The binder covers a surface formed mostly by the target's N-terminal helix, whose exposed face alternates greasy aromatic side chains with arginines. A second helix, parts of two strands and a glycine-containing loop border it, so a partner meets both oily patches and strong positive charge. The target is a methyltransferase domain-containing protein from Bacteria, and the binder is a 70-residue minibinder. Structures and binding effects alike are computed, not measured: plausible, but only predictions.

Target sequence: MKALDRFIQQWRMRQAMRFIPAGTRVIDIGAHEGELFQALGDRLIRGFGIEPLRKTVLDAPKFTIIPGFFPAARPAEGGWDAVTMLAVLEHVPTKEQQALATACHELLKPGGRVIITVPAKTVDHILAVLRFLRLIDGMSLEEHYGFEPADTERIFAAPRFRLLHRSRFQGGLNHLFVFERTG

Starting binder sequence: MLEFFKDPEGQKLNYEFEEALIALDVDGKDYKEKEKKAYRAFREATRKKFGYSEEEMRELDFMHGMEDLQ

This is the structural model for those sequences.
Amino acid sequence: MKALDRFIQQWRMRQAMRFIPAGTRVIDIGAHEGELFQALGDRLIRGFGIEPLRKTVLDAPKFTIIPGFFPAARPAEGGWDAVTMLAVLEHVPTKEQQALATACHELLKPGGRVIITVPAKTVDHILAVLRFLRLIDGMSLEEHYGFEPADTERIFAAPRFRLLHRSRFQGGLNHLFVFERTG
Amino acid sequence: MLEFFKDPEGQKLNYEFEEALIALDVDGKDYKEKEKKAYRAFREATRKKFGYSEEEMRELDFMHGMEDLQ
Repeated sequence: MKALDRFIQQWRMRQAMRFIPAGTRVIDIGAHEGELFQALGDRLIRGFGIEPLRKTVLDAPKFTIIPGFFPAARPAEGGWDAVTMLAVLEHVPTKEQQALATACHELLKPGGRVIITVPAKTVDHILAVLRFLRLIDGMSLEEHYGFEPADTERIFAAPRFRLLHRSRFQGGLNHLFVFERTG
Repeated sequence: MLEFFKDPEGQKLNYEFEEALIALDVDGKDYKEKEKKAYRAFREATRKKFGYSEEEMRELDFMHGMEDLQ
């Protein structure tokens, strides 16, 4: 992973970490190699990752990552404290979005959180700044054109979820959403 | 402003700001006030370290989603 791509990934993870208290059990959708679980370190009790690009299970002392697509691939037990989707939701087809929200609700304890980052729609001046700097090696923003960040609130809607936090970061290129499972 | 994020001193300041936010209780009644206070401290430390103009500081605010902080 190029240095700039790693920096951007770390920024997303650290935004999510603001909402993951110590002593939590975390599901990470799109877990890659478990970078979020490693960054959480001693704050993590147990991690469960789902990663479509994996071919085999990754077992580590505090976390497991399985191949597959959420929600078909998922842990058997519920009662999780947090589900993270960092740069994931924008790739989920519209017809599958409600099943994804339902699975999050089933897996979380009441009061558990869904923590989401999604890219902004392309904004010419923001992309121009990043492209002008000649440092966007391998980073692509075009793949995010179809997803409206505001649709995140429609997917994780009341009464099953309550919006706890919404913000922008990376110069408006990314949005952070945090929802709480109600009931 | 990308140069700030590549500079080791900028990375240190940004990391310290992120750690201050991670330490906050997001369920606290004063979370938004404490978030702003942490950002303002980070902003002032950055201005002193780098000598940035007000225009450059507003770019930093924009990069962090803090353009409404004033």

In the starting model, the binder's first helix lies along the target's N-terminal helix. Binder E18 and E19 form salt bridges with target R14, while I22 packs against M17 and R18. Nearby, D27 pairs with R113, and E35 in the second helix pairs with R18. At the other end, binder L2 rests on L135, F5 on F7 and W11, and M63 on W11 and G171, with backbone hydrogen bonds from M63 to Q170 and G171. This design is the first current lead.

The first variant combines K6H, I22W and E35D. In the lead, K6 makes only slight contact with L135, I22 packs on M17 and R18, and E35 holds its salt bridge with R18. Together the substitutions are computed to be unfavorable, and the lead stays. H6 now packs on L4, W22 on R14 and R18, and D35 keeps the salt bridge. W22 no longer touches M17, perhaps because so large a ring fits poorly there, but the three changes cannot be separated.

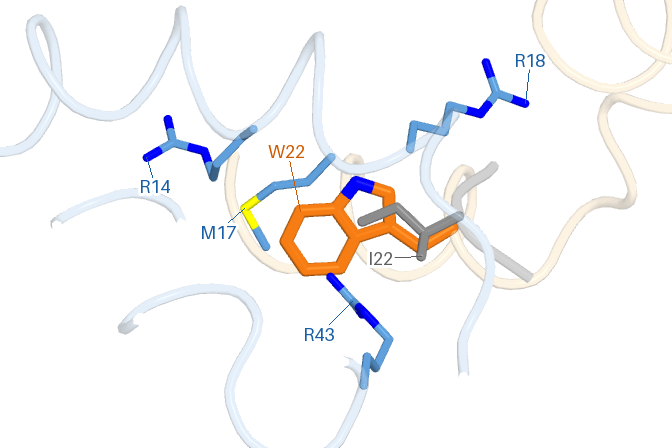
Close-up of I22W, with the old side chain in gray, the new one in orange and target residues R14, M17, R18 and R43 in blue. Dashes in these pictures mark polar contacts in a single prediction; a bond that most other predictions lack is treated as absent in the text.

Next comes E67Q, alone. E67 sits in the loop near the binder's C-terminus and forms a salt bridge with target R168. The substitution is predicted to be damaging, though not severely, and E67 is retained. Q67 finds no lasting partner on the target. Glutamine is close to glutamate in size but carries no charge, so the lost attraction to the arginine is the likely cause.

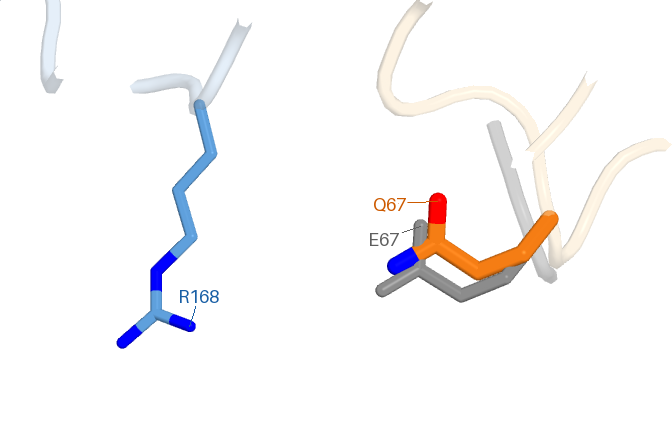
Close-up of E67Q, with target residue R168.

E18M changes a first-helix residue that both packs on R14 and forms a salt bridge with it. This variant is computed to be favorable and becomes the current lead. M18 reaches W11, R14, Q15 and R18, while binder Q11 now packs on F7 and H64 on W11. The gain comes despite a lost salt bridge, which suggests that a long, greasy side chain repays more here than one more negative charge.

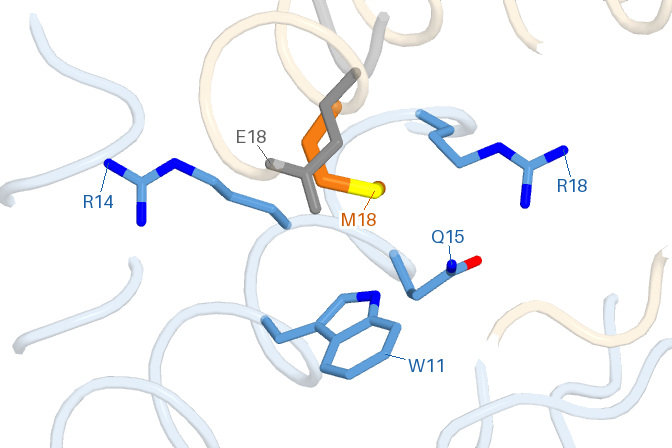
Close-up of E18M, with target residues W11, R14, Q15 and R18.

L21P also falls in the first helix, where L21 packs on R18. It is predicted to be severely damaging, so L21 remains. P21 hardly meets R18, M18 loses Q15 and R18, and I22 loses R14. Farther along, V26 gains L164, and D27 pairs with R162 but comes near the like-charged E180. Proline is a poor fit inside a helix, and a disturbed helix probably explains why neighboring contacts change too.

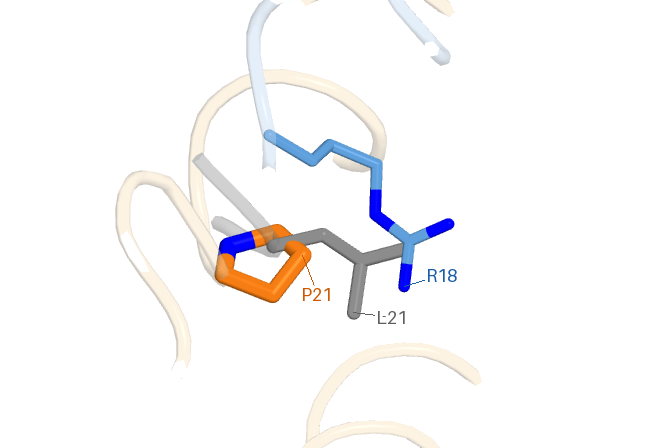
Close-up of L21P, with target residue R18.

I22M tests the neighboring position by itself. In this lead, I22 packs on R14, M17 and R18. The substitution is computed to be unfavorable, and isoleucine stays. M22 touches the same three residues, so the contacts don't account for the loss. One possibility is that the unbranched, more flexible methionine pays a higher price for being held in place.

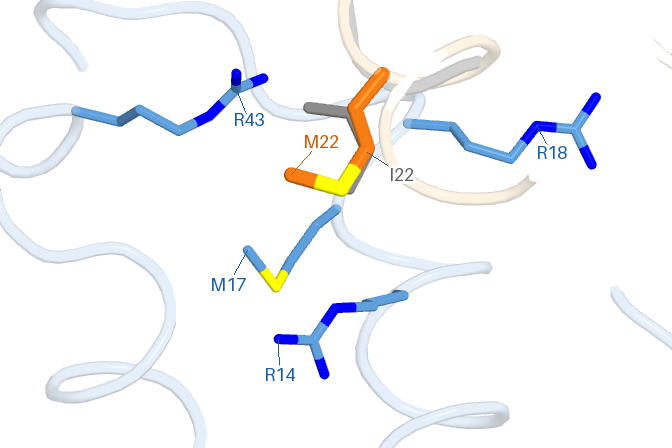
Close-up of I22M, with target residues R14, M17, R18 and R43.

M63F moves to the third helix. M63 packs on F132, L135, Q170 and G171, and its backbone hydrogen-bonds to Q170 and G171. The variant is predicted to be heavily damaging, and M63 is kept. F63 preserves the backbone bonds and the packing on Q170 and G171 but loses F132 and L135. The rigid ring seems less able than methionine to serve both the loop and the greasy helix beside it.

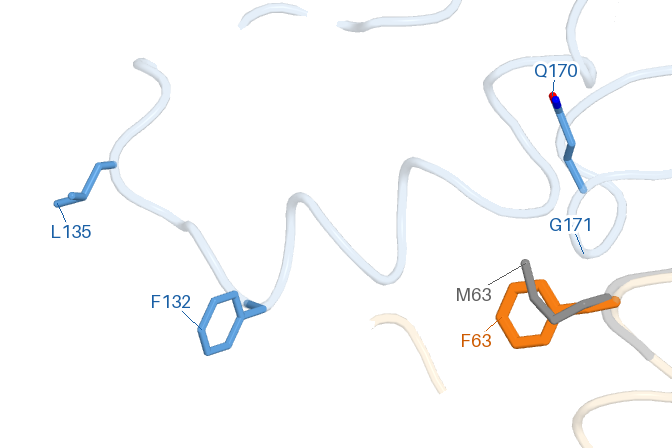
Close-up of M63F, with target residues F132, L135, Q170 and G171.

The following variant joins three first-helix substitutions: N14H, Y15N and I22V. Before the change, N14 packs on F7, Y15 on R14, and I22 on R14, M17 and R18. The set is predicted to be advantageous, and all three enter the current lead. H14 packs on both F7 and W11, N15 adds a hydrogen bond to its packing on R14, and V22 keeps M17 and R18 while giving up R14. An aromatic histidine suits a pair of aromatic neighbors, though the benefit can't be assigned to any one substitution.

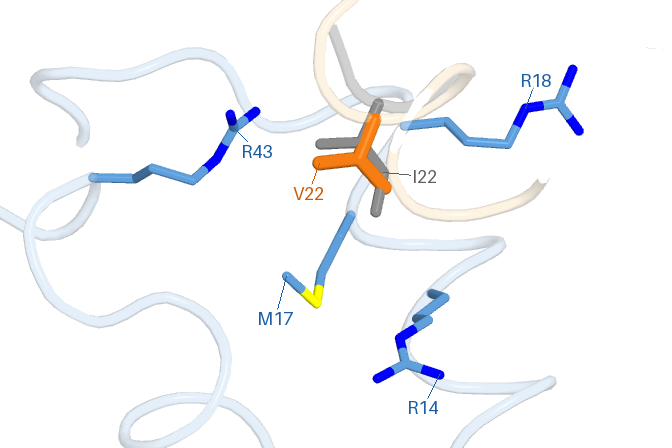
Close-up of I22V, with target residues R14, M17, R18 and R43.

E19I, D27F and E59Q are then tried together. E19 forms a salt bridge with R14, D27 forms one with R113, and E59 has no stable contact with the target. The combination is computed to be strongly unfavorable, and none of it is carried forward. The model can't place this binder reliably, so its new contacts can't be read. Two acids that face arginines are gone, which may contribute, but the individual effects remain unresolved.

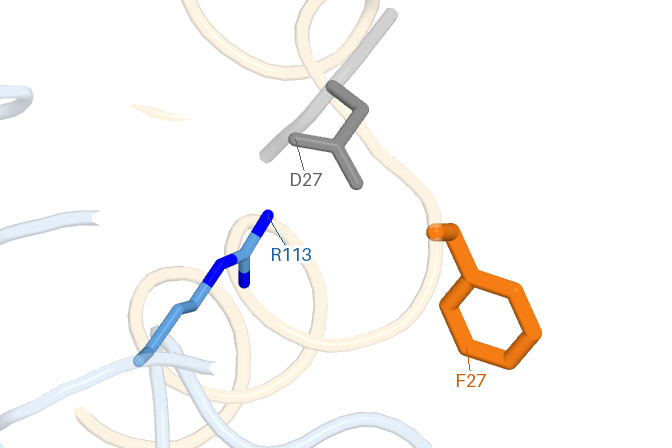
Close-up of D27F, with the variant laid onto the earlier design's pose and target residue R113 shown.

Another triple variant carries L2F, V22M and M63Q. L2 packs on L135, V22 on M17 and R18, and M63 on F132, Q170 and G171, with its backbone bonds to the last two. The result is predicted to be severely damaging, and the lead is unchanged. F2 moves to F132, and M22 regains R14. Q63 keeps F132 and the backbone bonds, and its side chain adds a hydrogen bond to the backbone of G171. That extra bond does not rescue the variant; a polar group in a largely greasy spot may be part of the trouble.

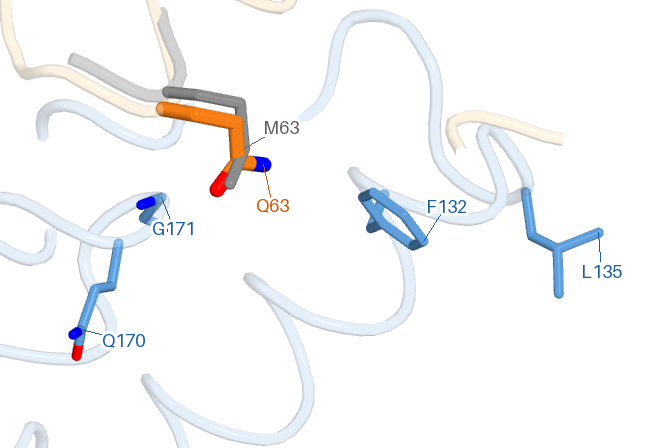
Close-up of M63Q, with target residues F132, L135, Q170 and G171.

L2A, V22M and M63L revisit the same three positions, starting from the same contacts. This set, too, is computed to be strongly unfavorable, and it is set aside. A2 still meets L135, and M22 still meets M17 and R18. L63 packs on L135 and retains its backbone bonds but loses side-chain packing on F132, Q170 and G171, while N15 no longer packs on R14. Leucine is greasy but shorter than methionine, which may limit its reach.

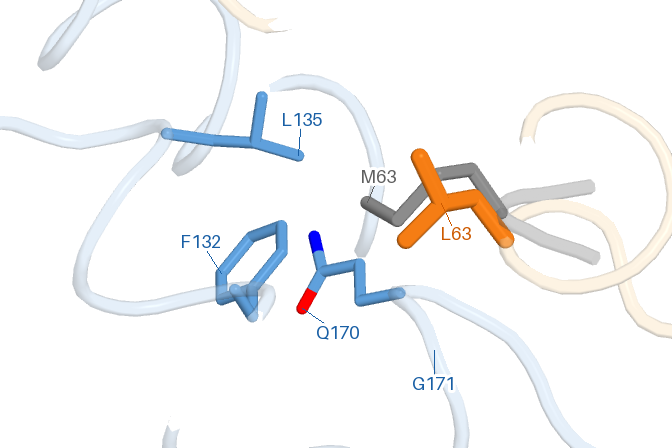
Close-up of M63L, with target residues F132, L135, Q170 and G171.

The next variant brings together M18R, F62L and E67A. M18 packs on R14 and Q15, F62 on R131 and G171, and E67 only grazes R168 in this lead. Together they are predicted to be very damaging, and all three original residues stay. No dependable placement emerges, so there are no new contacts to interpret. R18 would bring positive charge to a surface already rich in arginine, a plausible source of repulsion, but the other two changes may matter as well.

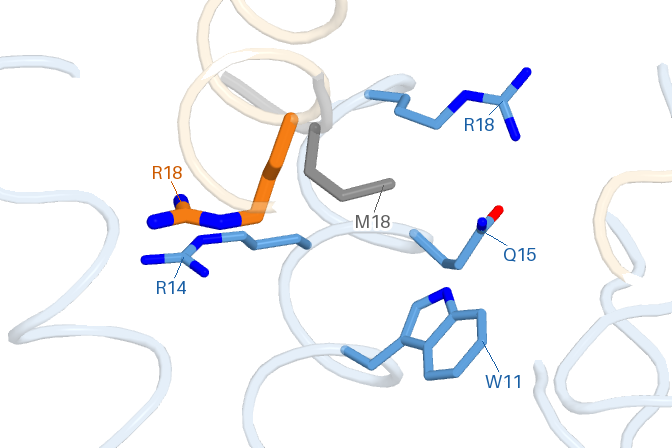
Close-up of M18R, with the variant laid onto the earlier design's pose and target residues W11, R14, Q15 and R18 shown.

Q11H, V26P and D27F come as a group. Q11 packs on F7, V26 on F19, and D27 holds the salt bridge with R113. The group is computed to be favorable and is adopted as the current lead. H11 packs on A3 and F7, P26 stays on F19, and F27 trades the salt bridge for packing on F19 and L164. Some contacts disappear, among them F5 with W11 and E35 with R18. Greater greasy contact around F19 may outweigh them, but no single substitution can claim the gain.

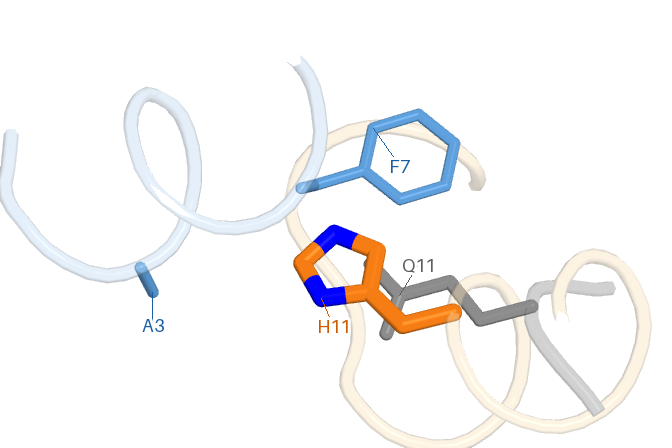
Close-up of Q11H, with target residues A3 and F7.

N15D, M18Q and F27T are also made as a set. N15 hydrogen-bonds to R14 and packs on it; M18 touches W11, R14 and Q15; F27 packs on F19 and L164. The variant is predicted to be severely damaging, so the lead holds. D15 only skims Q10, Q18 packs on R14 and hydrogen-bonds to Q15, and T27 scarcely reaches R113. The whole binder shifts, and M63 loses G171. Replacing two large greasy side chains with polar ones probably weakens the grip, although N15D is mixed in.

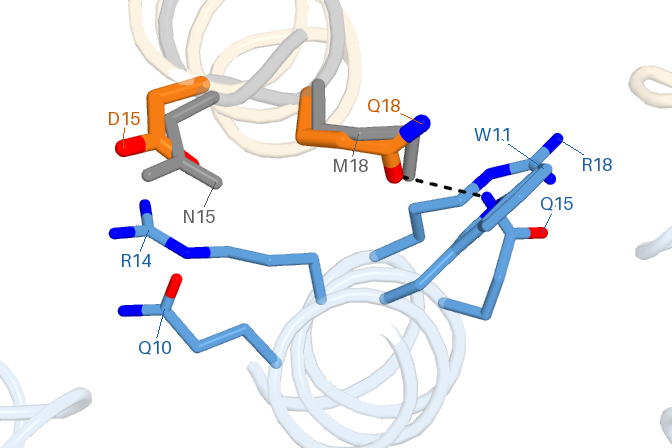
Close-up of M18Q and N15D, with target residues Q10, W11, R14, Q15 and R18.

F5Y is a single substitution in the N-terminal loop, where F5 packs on F7. It is predicted to be advantageous and becomes the current lead. Y5 packs on both F7 and L135. Around it, M1 reaches L135, F4 reaches F7, and E19 adds a salt bridge with R43. Tyrosine keeps the aromatic ring that suits F7, and the broader contact is a reasonable explanation for the gain.

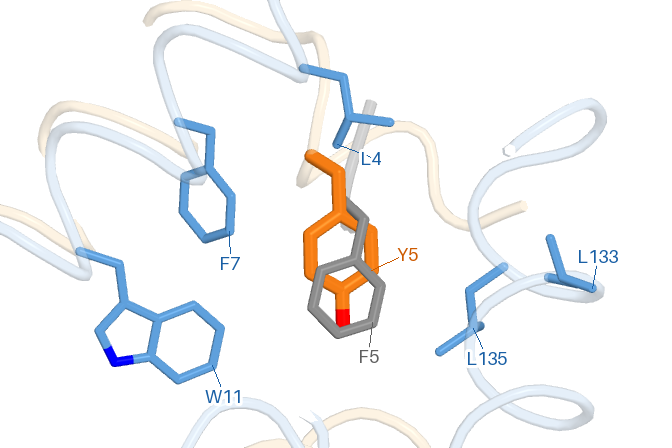
Close-up of F5Y, with target residues L4, F7, W11, L133 and L135.

F27Y makes a similar exchange in the loop after the first helix, where F27 packs on F19 and L164. Here the substitution is computed to be strongly unfavorable, and phenylalanine stays. Y27 keeps both contacts, adds packing and a hydrogen bond to R113, and its side chain bonds to the backbone of F19. Elsewhere, M18 loses W11, F4 loses F7, and N15 loses its bond to Q10. Judged by its own contacts, Y27 looks better, so the size of the loss is not explained locally.

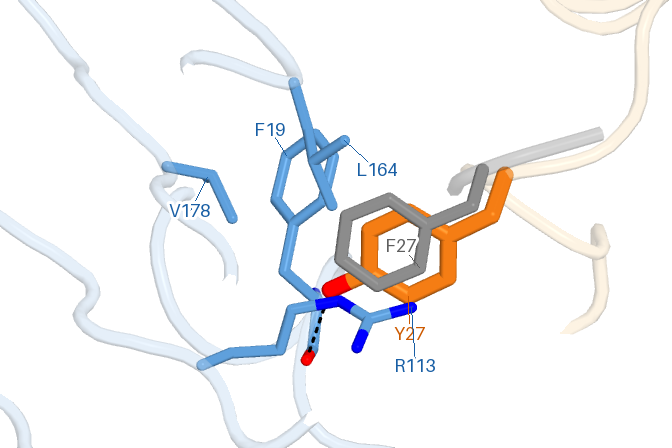
Close-up of F27Y, with the old binder laid onto the new pose and target residues F19, R113, L164 and V178 shown.

H11Y changes a first-helix residue that packs on A3 and F7. It is predicted to be tolerated, with essentially no net effect, and H11 remains in the lead. Y11 packs on R6, F7 and Q10, while M63 gives up packing on Q170 and G171. Both rings stack against F7, so the position appears to accept either aromatic side chain.

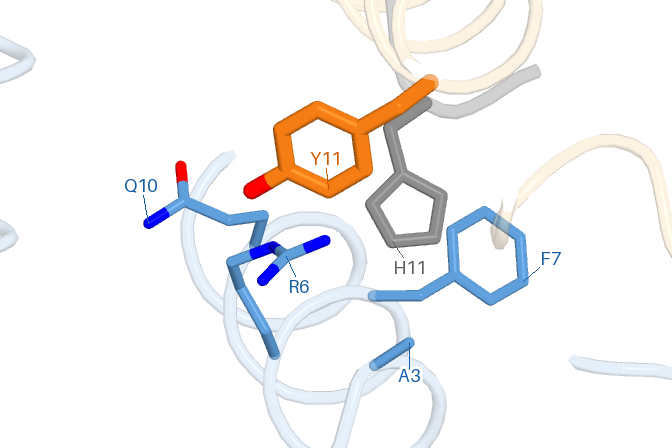
Close-up of H11Y, with target residues A3, R6, F7 and Q10.

P26K alters the loop residue that packs on F19. The variant is predicted to be gravely damaging, and P26 is retained. K26 has no stable contact with the target, and M18 again loses W11. A charged, flexible lysine is a poor substitute for a compact greasy residue beside a phenylalanine, which likely accounts for at least part of the loss.

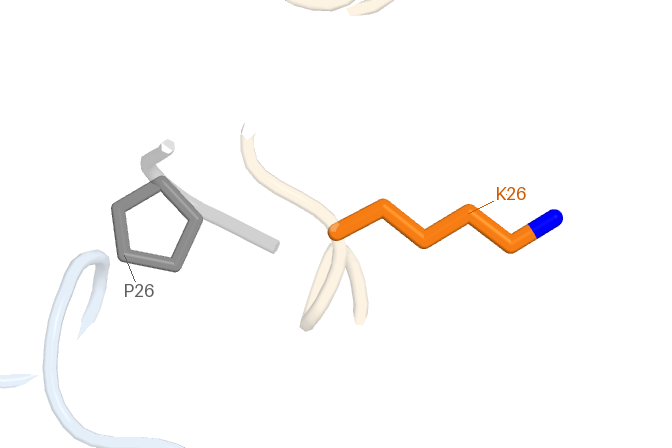
Close-up of P26K, with the old binder laid onto the new pose and no target residue close enough to be drawn.

E19K, L21A and E59V are combined next. E19 packs on R14 and forms salt bridges with R14 and R43; L21 brushes R18; E59 lightly touches R131 and L135. The trio is computed to be strongly unfavorable, and the lead stands. K19 still lies against R14, but now as a like charge, A21 only brushes R18, and V59 packs on L133. Turning attraction into repulsion at position 19 is a likely contributor, though the other two changes leave its share uncertain.

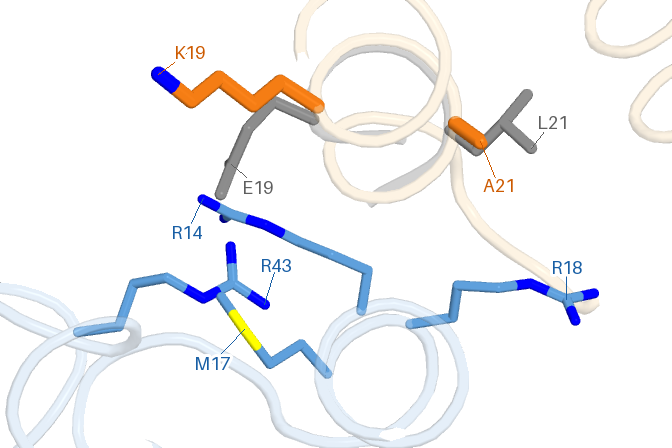
Close-up of E19K and L21A, with target residues R14, M17, R18 and R43.

The best design overall is therefore the lead established by F5Y, which is predicted to bind far better than the starting binder. It carries F5Y, Q11H, N14H, Y15N, E18M, I22V, V26P and D27F.

Best binder sequence: MLEFYKDPEGHKLHNEFMEALVALDPFGKDYKEKEKKAYRAFREATRKKFGYSEEEMRELDFMHGMEDLQ

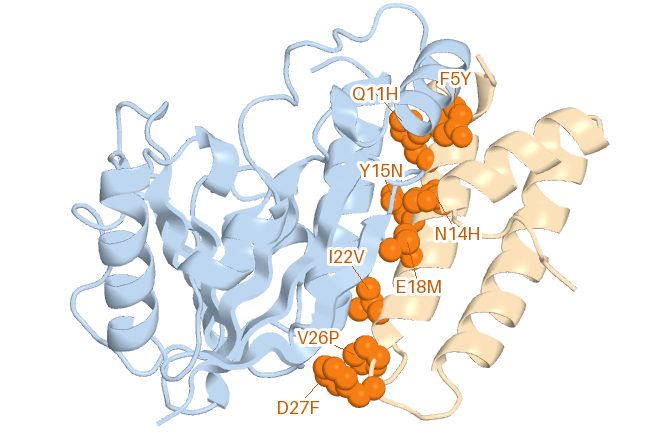
The whole final complex, with the target in pale blue, the binder in pale orange and the side chains that differ from the start as orange spheres.

Taken together, the predictions favor a binder that lays greasy and aromatic side chains along the target's N-terminal helix and saves its charge for a few arginines. Near F7 and W11, aromatic residues serve well: tyrosine at 5, histidine or tyrosine at 11, and histidine at 14, the last supported only as part of a group. At 18, methionine's long greasy side chain is favored over glutamate; arginine and glutamine appear only in failing combinations. At 22, valine belongs to a successful set, whereas methionine is unfavorable even alone, so a compact, branched residue seems the safer choice.

Around F19, the predictions support proline at 26 and phenylalanine at 27 as a pair. Lysine at 26 and tyrosine at 27 are each damaging alone, and D27F also appears in a failed set without P26, so its value may depend on its surroundings. Methionine is the best residue seen at 63, beside F132, L135 and the glycine loop: phenylalanine fails there alone, glutamine and leucine only in company.

Glutamate at 19 suits R14 and R43, and positive charge there is best avoided, although its replacements were never tested singly. Glutamate at 67 helped the starting design, but its contact with R168 fades in later leads. Proline at 21, within the first helix, is a clear thing to avoid. Finally, extra hydrogen bonds are no guarantee: Q63 and Y27 both gain them in variants predicted to be much worse.